The target is PPOD1 peroxidase from Acanthamoeba castellanii.

Target sequence: MPKKFTIKTHHGKYLCAEPAHTVVGNRDAAAAWEHREVIKLGGGKVYLKSAHGKYLSAETNGTVVANRDTPKEWETFHVHKLGNKKVHFKTHHGKYLCVEPSGKVIADRAAPKEWETFEFRKTH

Starting nanobody, numbered sequentially along the chain: QVQLVESGGGSVQAGGSLRLSCAASGNTSDIEIMGWFRQGPGKEREGVASINTDDGTTYYTDSVKGRFTISQDNAKNTIYLQMNSLKPEDTAMYFCAGDDLFFDGPLARRSYDYWGRGTQVTVSS

Predicted starting complex, target first:
């Protein structure tokens, strides 16, 4: 089976891709929708495939959705490891993935701080 | 979890050879990269050599190329560092490192979450 990963926000919640292909960061526990497959592209770059079989995408305006069938540049995330399973995700547009305290997911940050720091873990 | 245990350190004269071993135990089937770091007195821990345990690709810092060889056993839970033509500058505590998530940075300390306690290598002139 392909390896699955959870993404835990700075706020202690899990990133979720919903059946409608929206992406939110408000889940208290990691169930099926909080796991994704990671496809490695080399050079720290990945695609993130949701439990619904769609790829996460960061649009030019920073909107994050999980509705793409075929991954291209906007579905490419660069994973920057910080140690202790912590990472930043940088988009194709040079911005950082962020989850605000409300659970809103947006990729509009030019520089990463706490809200752009995620715990990225394999599940077994 | 993964535990890493080094062995094979010691004292040798310049020009000599040593072979370090690092045995991984625990959930070792998830390990994607293993390597060796070293730290001399008052210095930062620096990457020396690493190996992608899935495909066998090796990486070396420039100062050891041609002198050091990293390898792994058939079960992929033990790595070795053959150190030839040792110099006093190679004197350091050598640490085994590993991680179950390899994306990039094979010689960068922050790419590794699993660490051994280290084994001392001392090269006298």
């Amino acid at each position: 089976m392909p390896k699955k990963f959870t993404i835990k926000t700075h706020h202690g919640k899990y990133l979720c891709a919903e059946p409608a292909h929206t992406v939110v960061g408000n889940r208290d526990a990691a169930a099926a929708w909080e796991h994704r497959e990671v496809i490695k592209l080399g050079g720290g770059k990945v695609y993130l495939k949701s439990a619904h079989g769609k790829y996460l995408s960061a649009e030019t305006n920073g909107t994050v959705v999980a509705n793409r069938d075929t991954p291209k540049e906007w579905e490419t995330f660069h994973v920057h490891k910080l140690g202790n399973k912590k990472v930043h995700f940088k988009t194709h547009h040079g911005k950082y993935l962020c989850v605000e305290p409300s659970g809103k997911v947006i990729a509009d940050r030019a520089a990463p701080k706490e809200w752009e720091t995620f715990e990225f873990r394999k599940t077994h | 979890q993964v535990q890493l245990v080094e062995s094979g350190g010691g004292s040798v004269q310049a020009g000599g050879s040593l072979r370090l071993s690092c045995a991984a135990s625990g959930n070792t089937s998830d390990i994607e990269i293993m390597g060796w770091f070293r730290q001399g007195p008052g210095k930062e821990r620096e990457g020396v050599a690493s190996i992608n345990t899935d495909d066998g690709t090796t990486y070396y810092t420039d100062s050891v190329k041609g002198r050091f060889t990293i390898s792994q056993d058939n079960a992929k839970n033990t790595i070795y560092l053959q150190m030839n033509s040792l110099k006093p500058e190679d004197t350091a505590m050598y640490f085994c490192a590993g991680d179950d998530l390899f994306f990039d940075g094979p010689l960068a300390r922050r790419s590794y979450d699993y660490w051994g306690r280290g084994t001392q290598v001392t090269v006298s002139s």

All structures and binding outcomes here are computed predictions, and none was measured.

The first mutant swapped the nanobody's Asp99 to Glu and Phe102 to Glu, both in CDR3. Asp99 had formed a salt bridge with the target's Lys81, and the Phe102 backbone had hydrogen-bonded to the target's Lys40. The mutant ranked worse, with no reliable binding position. Extra negative charge near lysines was apparently not enough, though neither swap could be blamed individually.

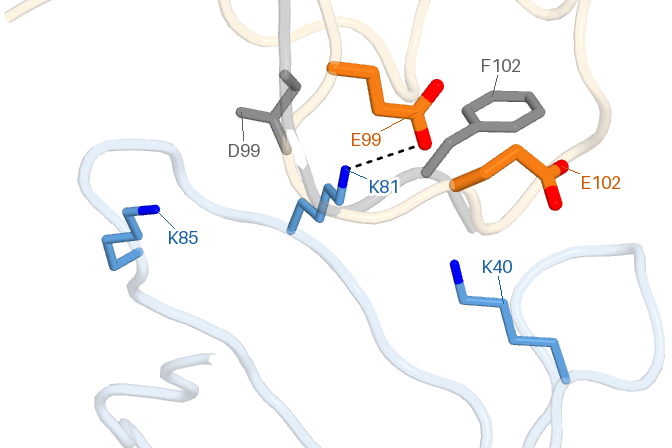
Asp99 to Glu and Phe102 to Glu near Lys40, Lys81 and Lys85, with old side chains gray, new ones orange and target residues blue. These views use one predicted model apiece and draw its polar contacts as dashes; a bond that most other predictions lack is treated as absent in the text.

Next came Asp104 to Asn, at a CDR3 position resting against the target's Gly43. The ranking barely moved, and the starting design remained the running best. Asn104 touched the target's Gly43 and Gly44, which offer no charged partner, so the acid was probably dispensable.

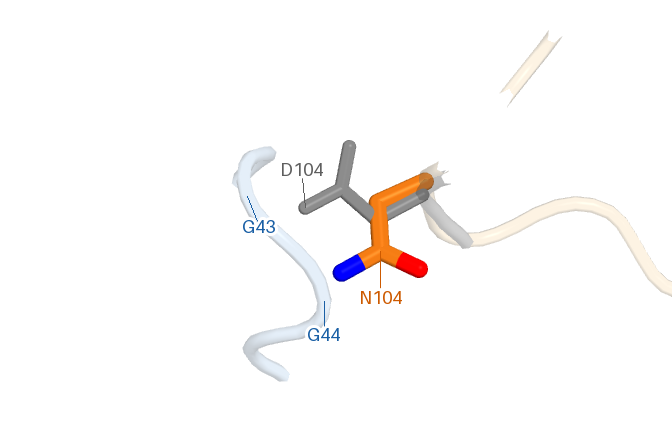
Asp104 to Asn beside the target's Gly43 and Gly44.

Arg110 to Glu and Ser111 to Thr followed, also in CDR3. Arg110 had only grazed the target's Lys81 and Gly83, while the Ser111 backbone hydrogen-bonded to Lys81. This mutant also ranked about level and was set aside. Glu110 stayed peripheral and Thr111 kept the backbone bond, which may explain why even a charge reversal mattered little.

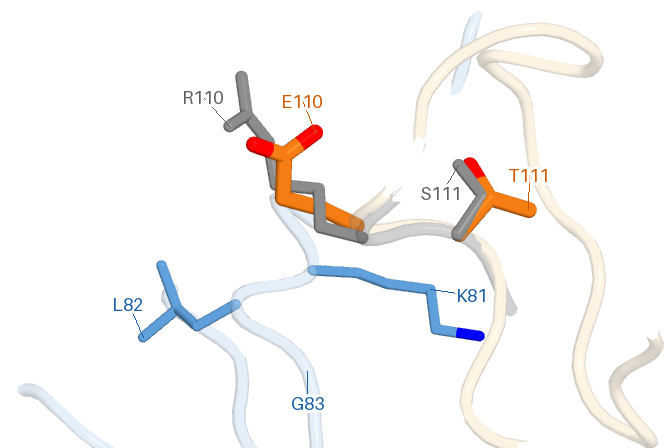
Arg110 to Glu and Ser111 to Thr by the target's Lys81, Leu82 and Gly83.

Another mutant paired Ile31 to Leu in CDR1 with Leu101 to Val in CDR3. Ile31 had no lasting target contact, whereas Leu101 lay against the target's Phe5 and Lys122 and made a backbone hydrogen bond to Lys81. It ranked better and became the running best. The contacts at both positions were unchanged, leaving the gain unexplained.

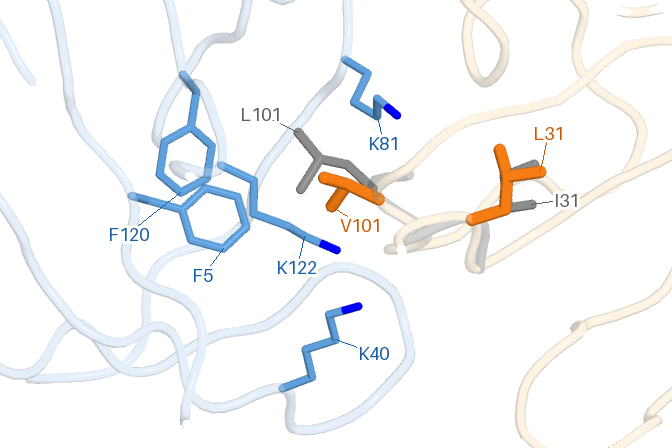
Leu101 to Val and Ile31 to Leu, with the target's Phe5, Lys81, Phe120 and Lys122.

Phe102 to Tyr, Phe103 to Thr and Asp104 to Asn were then combined. Phe102 had its backbone bond to the target's Lys40, and Asp104 touched Gly43 and Gly44. Between them, Phe103 nestled against the target's Phe5, Lys40, Val46, Val79, Lys81 and Phe120, its backbone bonded to that of Gly44. The result ranked far worse, without a dependable pose. Small, polar threonine probably could not replace the ring on this patch of hydrophobic side chains and lysine stems.

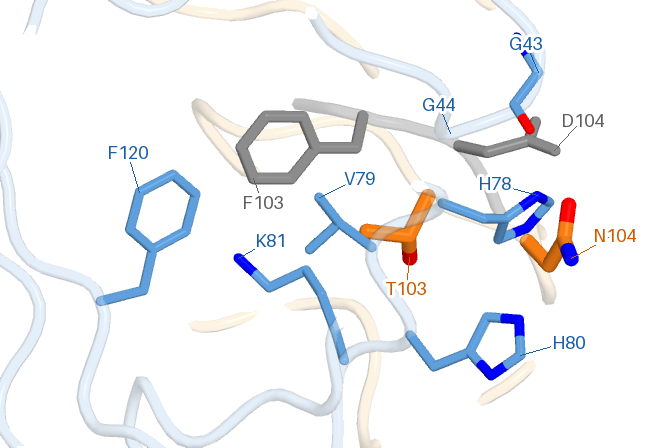
Phe103 to Thr and Asp104 to Asn near the target's Gly44, Val79, Lys81 and Phe120.

Phe103 to Thr was also tried with Ser111 to Asp, altering the residue on that patch and one whose backbone bonded to the target's Lys81. Again the mutant ranked far worse. It found no settled position, and suspicion fell on the shared Thr103.

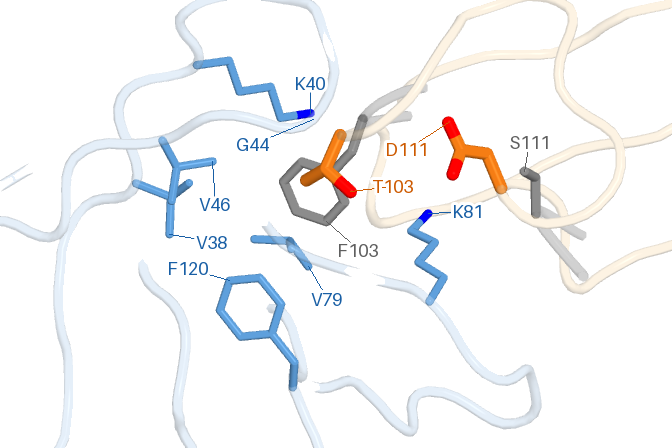
Phe103 to Thr and Ser111 to Asp, with the target's Val46, Val79, Lys81 and Phe120.

The next mutant carried just Phe102 to Tyr and Phe103 to Thr, changing the neighbors that held the target's Lys40 and hydrophobic patch. It too ranked far worse and could not be placed reliably, so the pair was damaging even without Asn104.

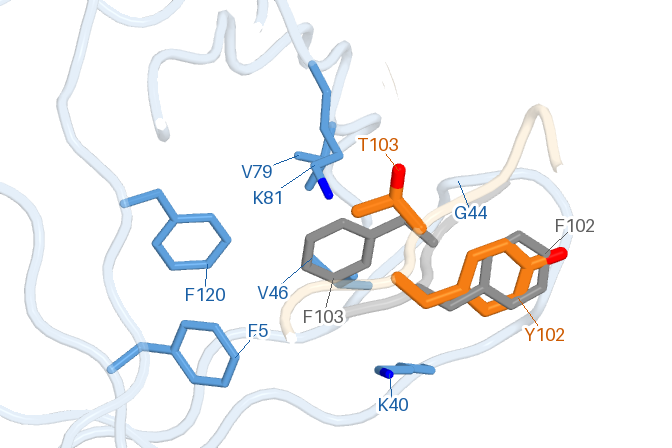
Phe103 to Thr and Phe102 to Tyr, overlaid on the earlier pose near the target's Lys40, Val46, Val79 and Phe120.

Phe102 to Tyr was then made alone, at the position backbone-bonded to the target's Lys40. The ranking was essentially unchanged, and the swap was not retained. Tyr102 preserved the bond, implicating Thr103 in the preceding loss.

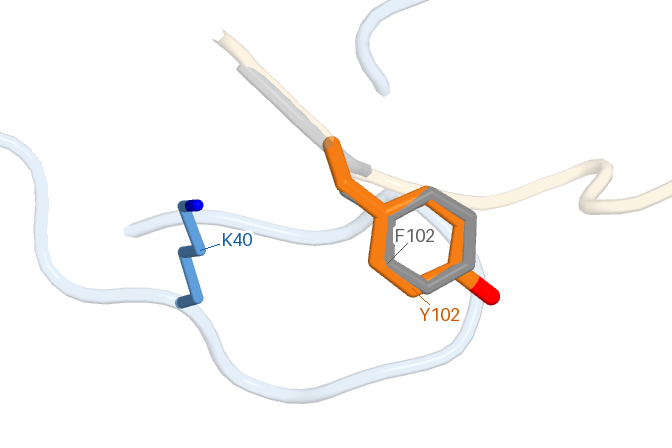
Phe102 to Tyr beside the target's Lys40.

Glu32 to Ala in CDR1 came with Asp99 to Ser and Arg110 to Glu. Glu32 had made salt bridges to the target's Lys40 and Lys122, and Asp99 to Lys81, while Arg110 merely brushed Lys81, Leu82 and Gly83. The mutant ranked far worse, with its placement uncertain. Since Glu110 had been tolerated earlier, removing the Glu32 and Asp99 charges together was the likelier cause.

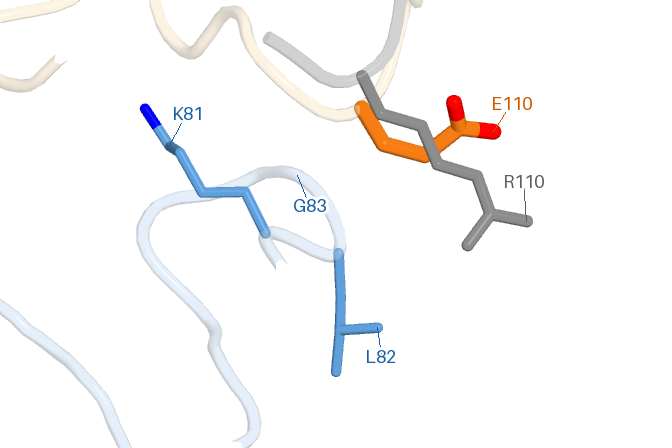
Arg110 to Glu by the target's Lys81, Leu82 and Gly83.

Asp30 to Asn in CDR1 was paired with Asp104 to Asn. In the running best, Asp30 formed a salt bridge with the target's Lys3, and Asp104 touched Gly43 and Gly44. This pair ranked worse. Asn104 kept its contacts, while Asn30 hydrogen-bonded to the target's Lys3 and Lys122. These neutral bonds probably did not make up for the lost charge pair.

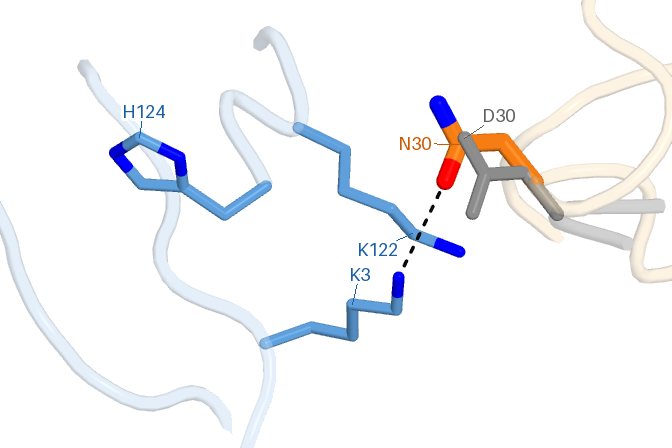
Asp30 to Asn among the target's Lys3, Lys122 and His124.

Asp99 to Ser was next combined with Phe102 to Tyr and Phe103 to Thr, at the positions holding the target's Lys81, Lys40 and hydrophobic patch, respectively. The mutant ranked better, and all three swaps entered the running best.

The pose had shifted. Ser99 hydrogen-bonded to the target's Lys81, Tyr102 kept its bond to Lys40, and Thr103 touched Gly44 and Val79 while retaining the backbone bond to Gly44. The nanobody's Asp30 traded Lys3 for salt bridges to the target's Lys85 and Arg121, and its Glu32 and Asp100 lost their bonds to Lys122. Only Ser99 distinguished this mutant from the earlier Tyr102 and Thr103 pair, so it may have allowed a seating that depended less on the Phe103 ring.

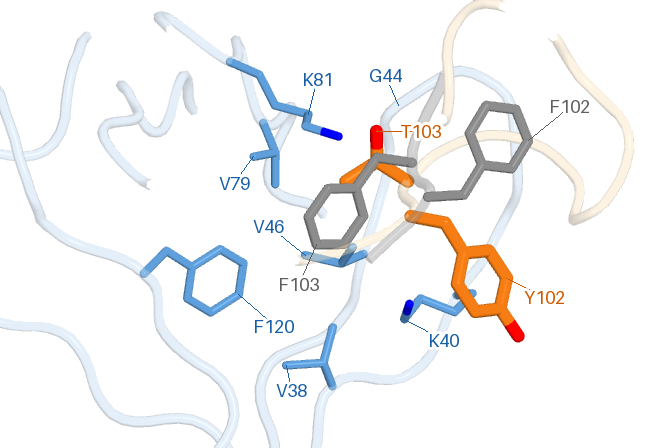
Phe103 to Thr and Phe102 to Tyr, with the target's Lys40, Gly44, Val79 and Lys81.

Asp100 to Glu lengthened a CDR3 side chain that lay against the target's Lys85 and formed a salt bridge with it. The swap ranked worse. Glu100 still touched Lys85 but lost the bridge, and the nanobody's Asp104 left Gly43. The extra methylene probably misplaced the carboxylate.

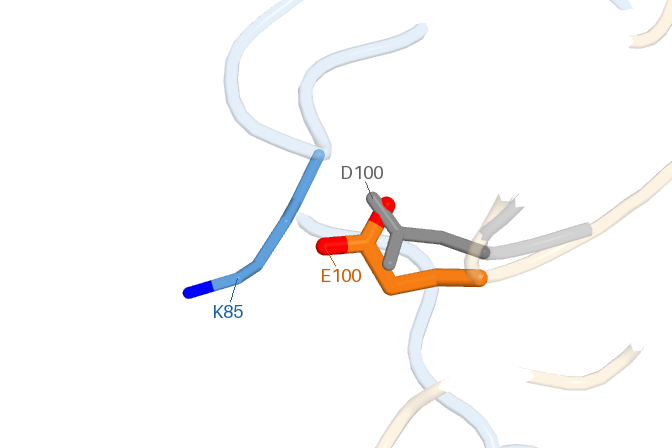
Asp100 to Glu beside the target's Lys85.

Thr103 to Leu came with Asp104 to Asn. Thr103 had contacted the target's Gly44 and Val79, and Asp104 had touched Gly43. Ranking better, this mutant took over as the running best. Leu103 additionally reached the target's Lys81, and Asn104 gained a hydrogen bond to the Gly44 backbone. Fuller hydrophobic packing and the new bond could each have helped.

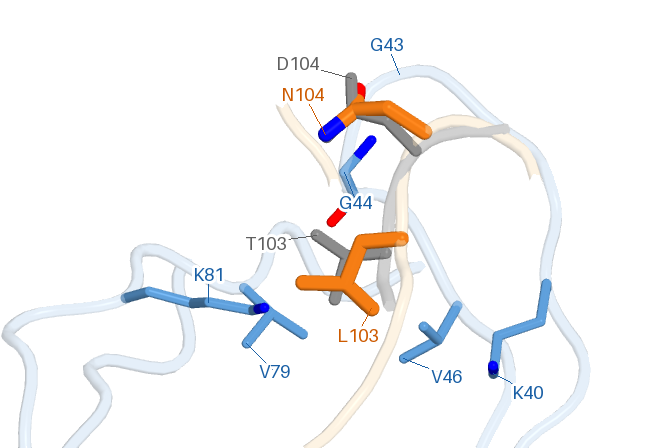
Thr103 to Leu and Asp104 to Asn near the target's Gly43, Gly44, Val79 and Lys81.

Asn104, touching the target's Gly43 and bonded to Gly44, was then swapped to Glu. The two designs ranked about equally, so Asn stayed. Glu104 bonded to the Gly43 backbone instead, suggesting that this glycine loop accepted various polar partners.

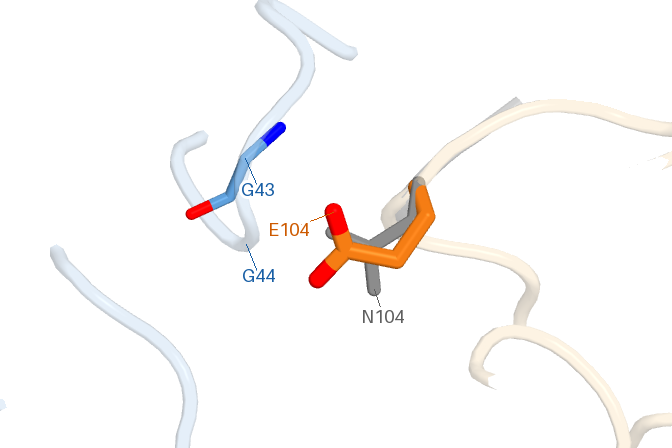
Asn104 to Glu beside the target's Gly43 and Gly44.

Ser111 to Asp was made alone, where the backbone bonded to the target's Lys81. It ranked better and was carried forward. That bond persisted, while the nanobody's Val101 gained packing on Lys81 and its Tyr114 a hydrogen bond to Lys85. Asp111 made no salt bridge, so it may have settled the loop or complemented the nearby positive charge. Its earlier poor showing had come alongside Thr103, before the pose shifted.

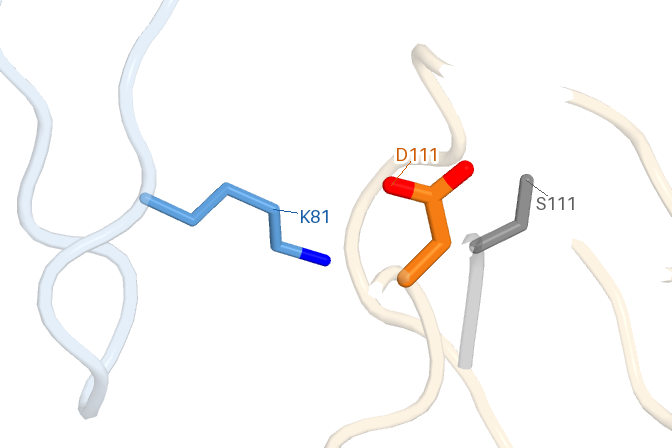
Ser111 to Asp beside the target's Lys81.

Leu103 to Val was combined with Asp113 to Gly in CDR3. Leu103 had packed against the target's Gly44, Val79 and Lys81, and Asp113 had formed a salt bridge with Lys81. The mutant ranked far worse. Val103 only skimmed the surface and lost the backbone bond to Gly44, while Gly113 made no lasting contact. Either lost anchor, or both, could have been responsible.

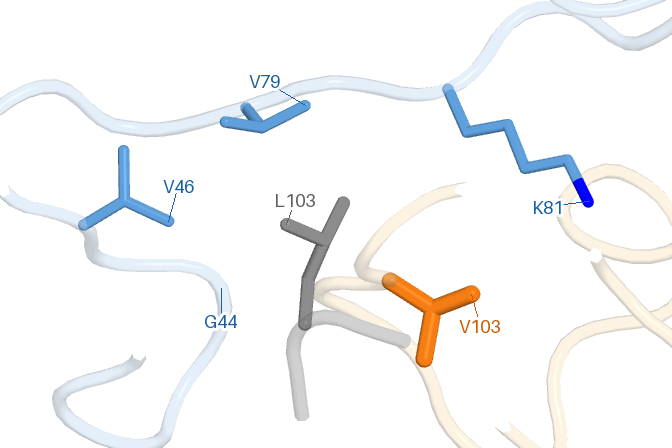
Leu103 to Val near the target's Gly44, Val46, Val79 and Lys81.

Tyr102 to Leu and Tyr114 to Met replaced CDR3 residues hydrogen-bonded to the target's Lys40 and Lys85, respectively. This design ranked far worse. Leu102 kept the backbone bond, but Met114, lacking a hydroxyl, lost contact. Despite a new salt bridge from Asp100 to the target's Lys81, CDR1 lost its backbone bonds to Lys122 and its bridge to Arg121. The rings may have supported the arrangement of the loops, although their roles were not separated.

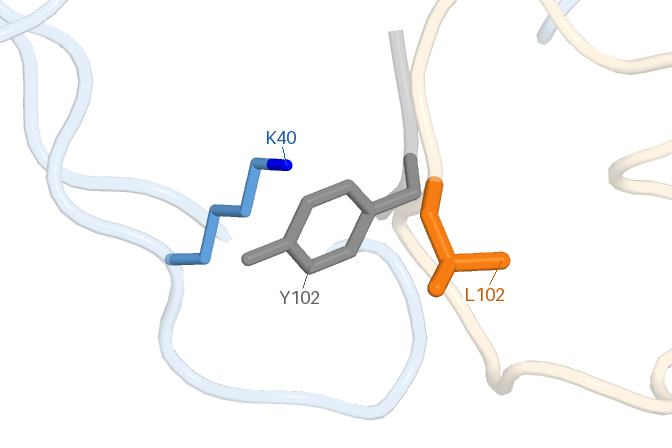
Tyr102 to Leu beside the target's Lys40.

The best design overall was the mutant that added Asp111. It carried Leu31, Ser99, Val101, Tyr102, Leu103, Asn104 and Asp111, had a confidently predicted interface, and ranked far better than the start.

Final sequence: QVQLVESGGGSVQAGGSLRLSCAASGNTSDLEIMGWFRQGPGKEREGVASINTDDGTTYYTDSVKGRFTISQDNAKNTIYLQMNSLKPEDTAMYFCAGSDVYLNGPLARRDYDYWGRGTQVTVSS

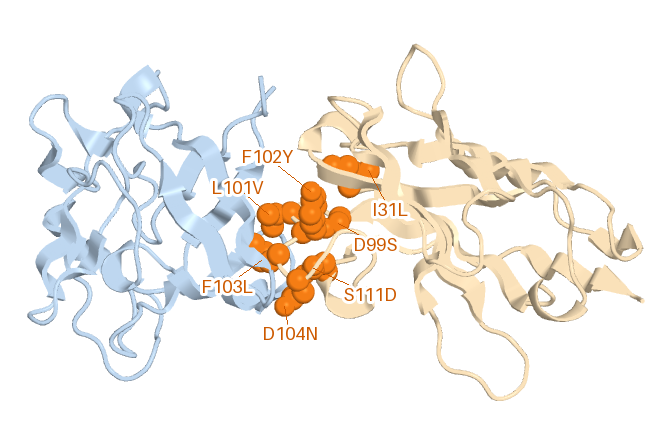
The final complex, with the target pale blue, the nanobody pale orange and side chains that differ from the start as orange spheres.

The predictions favored a binder with a hydrophobic center and well-placed acids around it. Nanobody Val101 covered the target's Phe5, Lys81 and Phe120, and Leu103 covered Gly44, Val79 and Lys81. Acids paired with the target's basic residues: Asp30 with Lys85 and Arg121, Glu32 with Lys40, Asp54 in CDR2 with Lys122, Asp100 with Lys85, and Asp113 with Lys81. Backbone bonds from nanobody positions 29, 31, 101, 102, 103 and 111 completed the hold. The predictions also favored Asp at 111 and Ser at 99 in this pose, and accepted several polar side chains at 104.

They disfavored lengthening Asp100 and, with less certainty because the swaps came in groups, removing the acids at 30, 32 or 113, or replacing the rings at 102 and 114. Small side chains at 103 were best avoided, since they were tolerated only when Thr103 accompanied Ser99 in the shifted pose.